# Tuning a minibinder against 3-phosphoshikimate 1-carboxyvinyltransferase

The target was 3-phosphoshikimate 1-carboxyvinyltransferase from Gammaproteobacteria.

Target sequence: MKFDGIPDVTTHRTRRGHREPARFESVSNRALLLAALARGTTVLTNLLDSDDVRHMLNALSALGVQYTLSADRTRCEVTGNGGPLRSAAALELFLGNAGTAMRPLAAALCLGSNDIVLTGEPRMKERPIGHLVDALRQGGAQIDYLEQENYPPLRLRGGFQGGNVEVDGSVSSQFLTRC

Starting binder: MKIKIEARSYDPDEDELYELTIERNDEDGGYVSISRYNLDDGTYSEVRAKLGKTNEITLEPDGSSTVIYN

All structures and binding effects here were computed rather than measured, and may be mistaken.

## Round 1: Y69L

Y69L was predicted to be harmful. It replaced an aromatic side chain in the binder's last strand with a smaller aliphatic one. Neither version could be placed reliably on the target, so no contacts explained the drop.

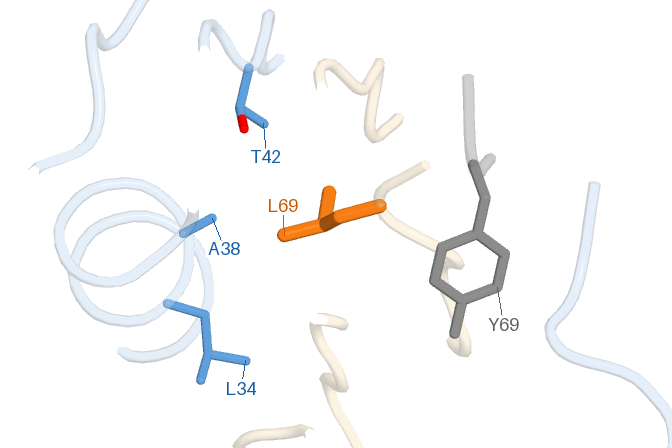
Y69L near target L34, A38 and T42, with the old binder overlaid on the new pose, the old side chain gray, the new one orange and target residues blue. Only one of the repeated predictions is pictured each time, with dashes for its possible hydrogen bonds; only those that persist from model to model count as bonds in the text.

## Round 2: D62L

D62L underperformed the starting design in silico. A binder loop traded its acid for a hydrophobic group, but the binding mode remained uncertain, as did the cause.

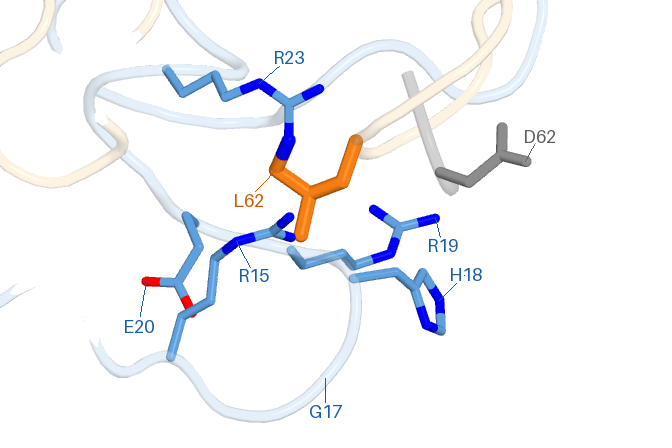
D62L near target R19, E20 and R23, with the old binder overlaid on the new pose.

## Round 3: I57F

I57F, in the binder's fifth strand, was predicted to be damaging. The larger ring brought no dependable placement to interpret, and the starting design remained the template.

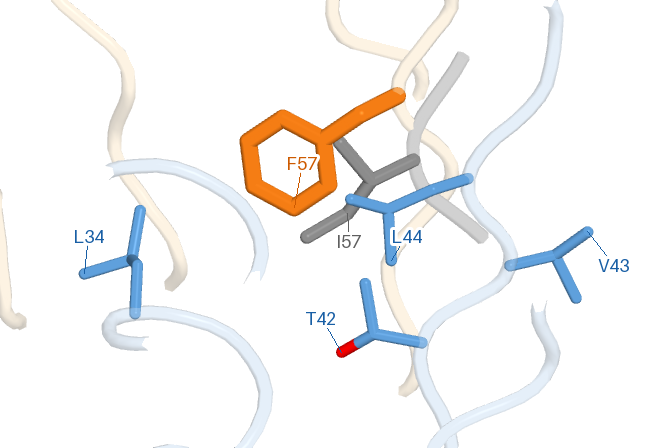
I57F beside target L34, T42, V43 and L44.

## Round 4: R36E

R36E was predicted to be highly advantageous, and became the template. The binder now had a well-defined pose, with E36 in its third strand facing a target helix. The glutamate hydrogen-bonded to target S26 and lay against target R30, forming a salt bridge with it. Reversing the charge probably turned repulsion from that arginine into attraction.

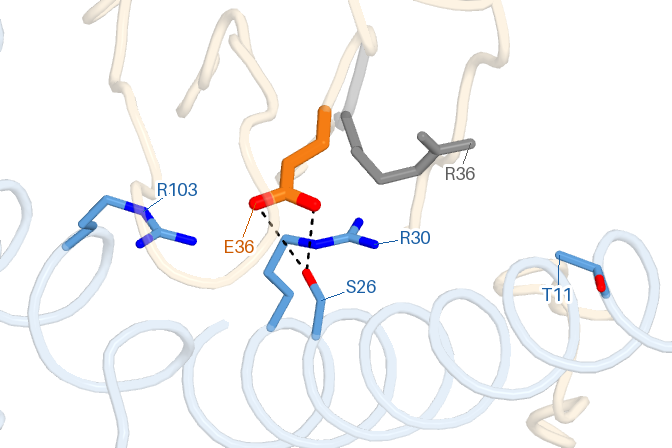
R36E with target S26 and R30.

## Round 5: E6T and E60Y

Together, E6T and E60Y outperformed the template in silico, and both were kept. In the binder's first strand, E6 had only grazed the target, whereas T6 made a backbone-to-backbone hydrogen bond with target V165. Threonine favors strands and may have helped this pairing. Y60, like the glutamate before it, just brushed target F24, V27 and N46.

Elsewhere, binder E16 gained a salt bridge to target R23, while binder I5 lost target A107 and L111. Neither swap could be credited alone.

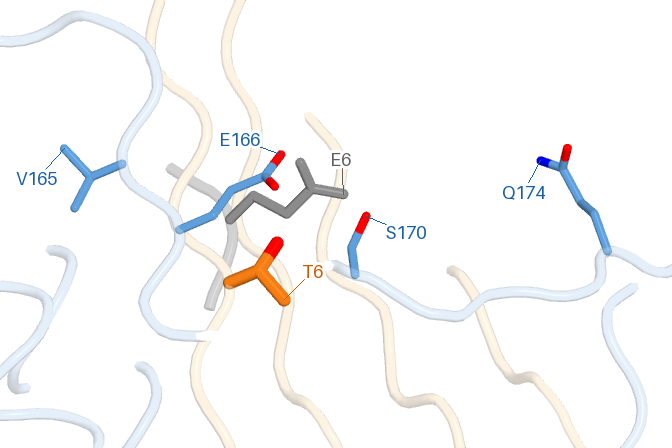
E6T near target V165, E166 and Q174.

## Round 6: P12Y, I34V and Y44R

The combination of P12Y, I34V and Y44R was predicted to be harmful and was dropped. In a binder loop, P12 had rested against target R127 and P128; tyrosine kept only P128. The shorter V34 held target R30 and L34 but no longer reached L33. Binder position 44 had no lasting contact either way. Thinner packing may have been the cost, though the pose also moved.

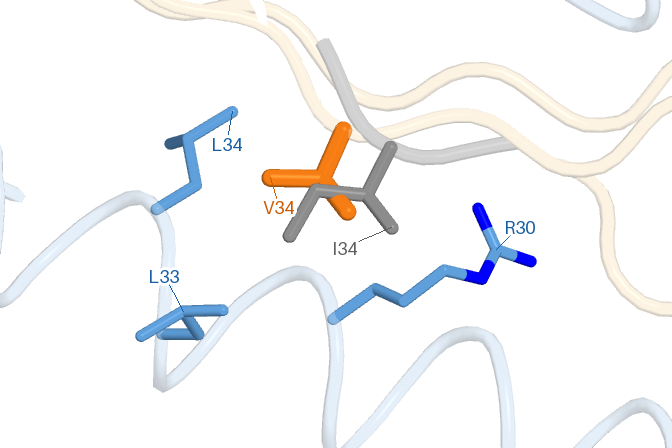
I34V against target R30, L33 and L34.

## Round 7: I57Y and V67K

With I57Y and V67K, the design underperformed badly in silico. Binder I57 had paired its backbone with target V43 and T45 while its side chain covered target T42 and L44. Tyrosine preserved the pairing and the L44 contact, but both it and binder N55 lost their packing with T42 as the pose shifted.

The ring may have been too bulky for this strand junction. Binder position 67 made no persistent contact, though a contribution from V67K could not be excluded.

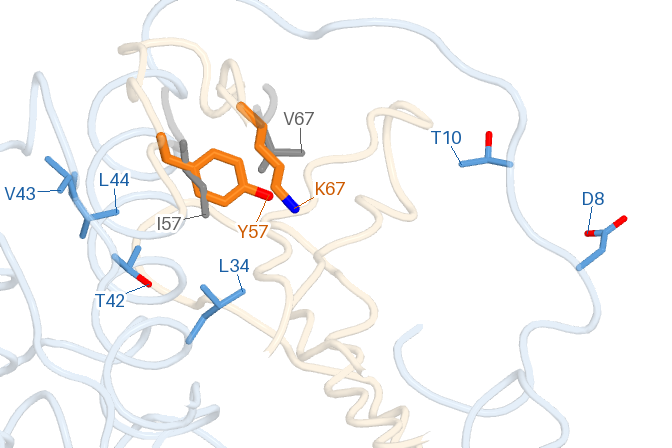
I57Y and V67K, with target L34, T42, V43 and L44.

## Round 8: R24Y

R24Y was predicted to be tolerated, without a clear gain, so the template stood. In the binder's second strand, R24 had hydrogen-bonded to the backbone of target L37 and G82, close to the like charge of target R39. Tyrosine removed that charge, nestled against target L37, G82 and G83, and hydrogen-bonded to the glycines' backbone. One useful set of contacts had apparently replaced another.

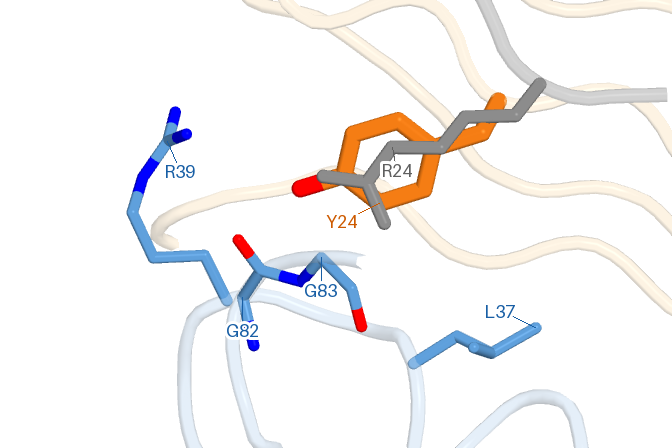
R24Y among target L37, R39, G82 and G83.

## Round 9: E36K and G63M

E36K with G63M was predicted to be severely damaging, and the well-defined pose vanished. Binder G63 had only skimmed target R23, V27 and R30, whereas E36 had supplied the salt bridge to R30. Putting a positive charge back there was the likelier problem, consistent with round 4, although methionine's bulk might also have interfered.

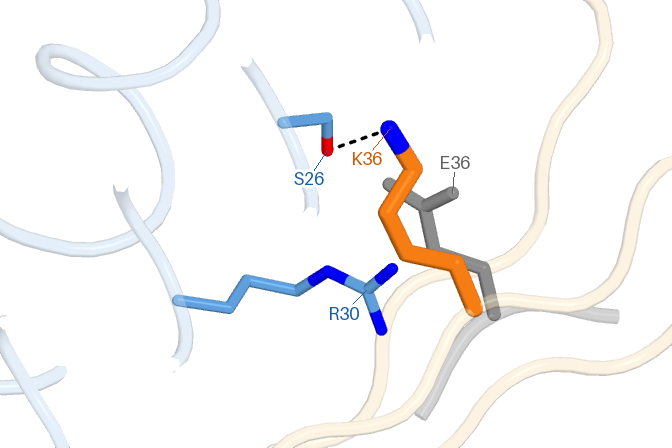
E36K near target S26 and R30.

## Round 10: I3K

On its own, I3K fell far short of the template in silico. I3, in the binder's first strand, had touched target L111; lysine found no stable partner. The pose shifted, binder I5 lost target L136, and binder D11 lost its salt bridge to target R127. In this template, replacing a hydrophobic contact with a charge seemed to unsettle the whole strand.

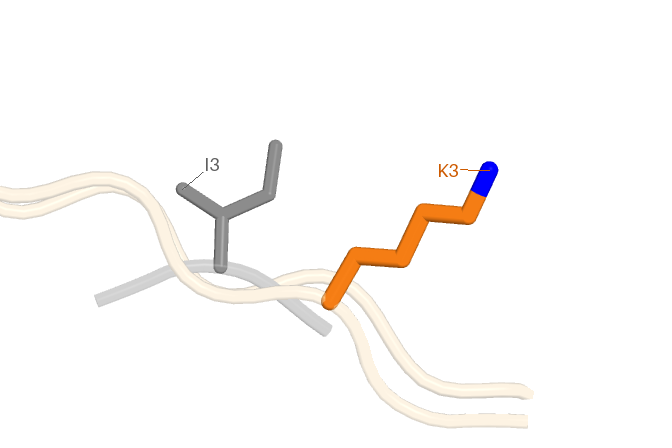
I3K with the old binder overlaid on the new pose and no target residue near enough to draw.

## Round 11: I3K, R8E and R24Y

Combined, I3K, R8E and R24Y were predicted to be helpful, and this design became the template. In a shifted pose, K3 lay against target L111, presumably through its aliphatic stem. Y24 repeated its round 8 contacts. E8 gave up the arginine's salt bridge to target D168 and only skirted target H131, L132 and A135.

Along the binder's first strand, I5 regained target L111, Y10 met target H131, and D11 leaned on target R103. R8E may have let the strand settle differently, but it was never tried alone. The cost of lysine at binder position 3 evidently depended on the other swaps.

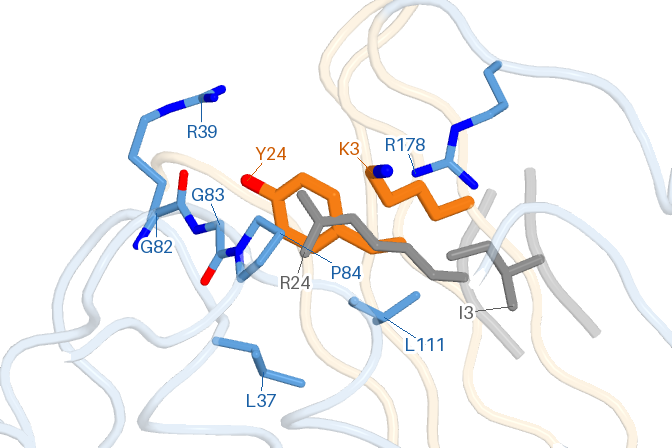
R24Y and I3K, with target L37, G82, G83 and L111.

## Round 12: P12V, N55H and E56V

P12V, N55H and E56V together underperformed in silico and were discarded. Binder V12 kept proline's contacts with target R127 and P128. In the fifth strand, H55 maintained the backbone pairing with target T41 and V43 and added a hydrogen bond to T42, while V56 sat more firmly against V43.

These local changes did not explain the decline. Losses elsewhere might have: binder Y10 and L17 both left target H131, and binder D11 stopped packing against target R103.

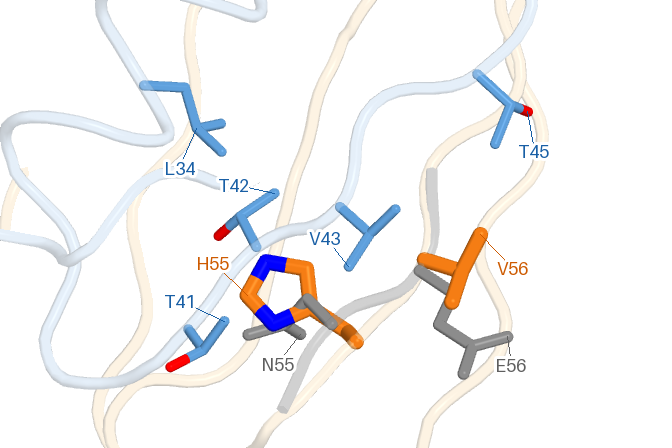
N55H and E56V along target T41, T42, V43 and T45.

## Round 13: L17F and E36R

The pairing of L17F and E36R was predicted to be very harmful. Binder R36 still touched target R30, but like charges replaced the salt bridge, and the hydrogen bond to target S26 disappeared. Binder position 17 moved from target H131 to F175, and the shifted binder lost contacts near its N-terminus. Repulsion at position 36 fitted rounds 4 and 9, though L17F may have shared the blame.

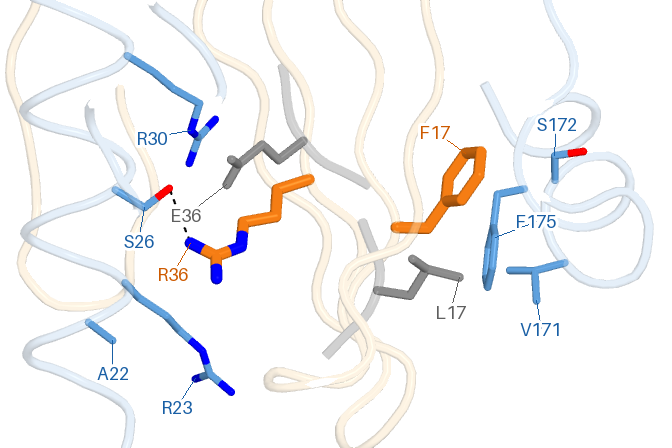
E36R and L17F, with target S26, R30 and F175.

## Round 14: I5Y and D11Y

I5Y plus D11Y underperformed by a wide margin in silico. Binder I5 had fitted a hydrophobic patch formed by target A107, L111, L136 and F160; tyrosine lost A107. Binder Y11 still lay against target R103 but could not form aspartate's salt bridge. The pose moved, and binder Y10 and L17 released target H131. Either the extra bulk or the missing charge could have been responsible.

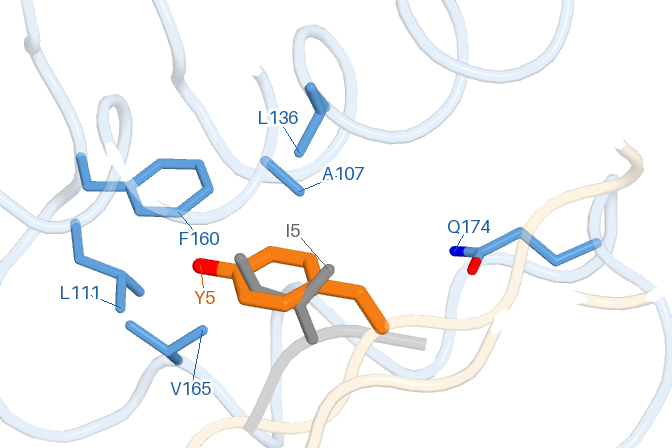
I5Y amid target A107, L111, L136 and F160.

## Round 15: E27D and K53M

E27D and K53M were predicted to be harmless but offered no advantage, and were not kept. Both lay in binder loops. Position 27 had no regular partner, and position 53 only grazed target R39, G40 and T41 before and after, which probably explained the indifference.

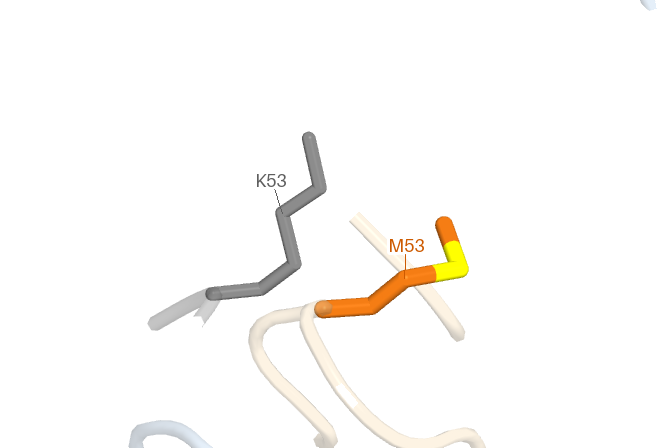
K53M, with no target residue near enough to draw.

## Round 16: D11M, N55Y and D62Y

Swapping in D11M, N55Y and D62Y was predicted to be strongly damaging. Binder M11 touched target R103 without a salt bridge. Y55 retained its backbone pairing but lost contact with target T42, while Y62 settled against target E20. As the pose shifted, binder L17 left target H131 and binder L59 left target V27. As in round 14, removing D11's charge was a plausible but unproven cause.

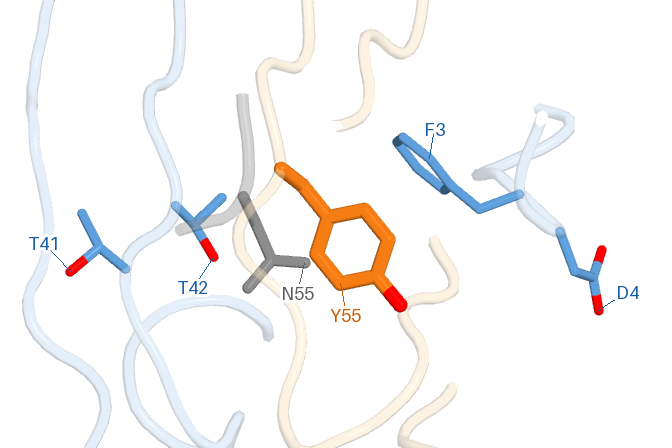
N55Y near target T41 and T42.

## Round 17: E14G

E14G made essentially no difference in silico, leaving the template unchanged. In a binder loop, E14 had rested on target A22, whereas glycine merely brushed target R19. That side-chain contact appeared dispensable.

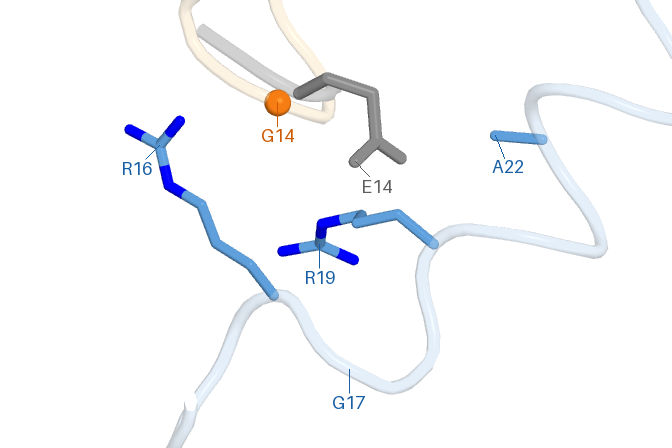
E14G near target R19 and A22.

## Round 18: K2M and E16P

K2M with E16P was predicted to be damaging. Binder position 2 remained marginal, moving from target C179 toward V165 and R178. Binder P16 touched target H18, where glutamate had lacked a consistent partner. Despite new salt bridges elsewhere, binder M1 lost target P84 and binder P12 lost its packing with target R127. Proline lacks a backbone NH and may have distorted the binder's second strand.

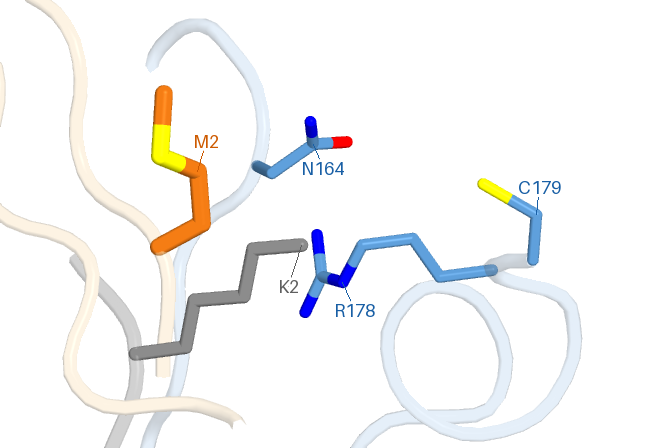
K2M near target N164, R178 and C179.

## The final design

The round 11 template was the best overall, predicted to bind far better than the start, with a confidently modelled interface. It carried I3K, E6T, R8E, R24Y, R36E and E60Y.

Final binder: MKKKITAESYDPDEDELYELTIEYNDEDGGYVSISEYNLDDGTYSEVRAKLGKTNEITLYPDGSSTVIYN

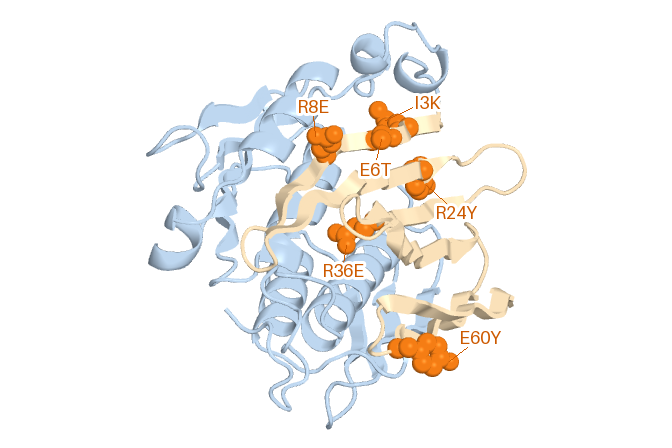
The final complex, with the target pale blue, the binder pale orange and side chains changed from the start as orange spheres.

## What this target wants

The predictions most clearly favored glutamate at binder position 36, facing target S26 and R30; every design with arginine or lysine there fared poorly. Less directly, they favored an acid at binder position 11, opposite target R103.

They also favored aliphatic packing: binder I5 in the patch around target L111 and F160, I34 against target L33 and L34, and I57 over target T42 and L44. Binder N55, I57 and L59 paired their backbones with the target's T41–T45 strand, while Y10 and L17 held target H131.

The modelled outcomes argued against tyrosine at binder positions 5, 11, 55 and 57, and proline at 16, though each came with other swaps. Binder positions 14, 27 and 53 appeared forgiving, position 24 accepted arginine or tyrosine, and lysine at position 3 was favored only alongside R8E and R24Y.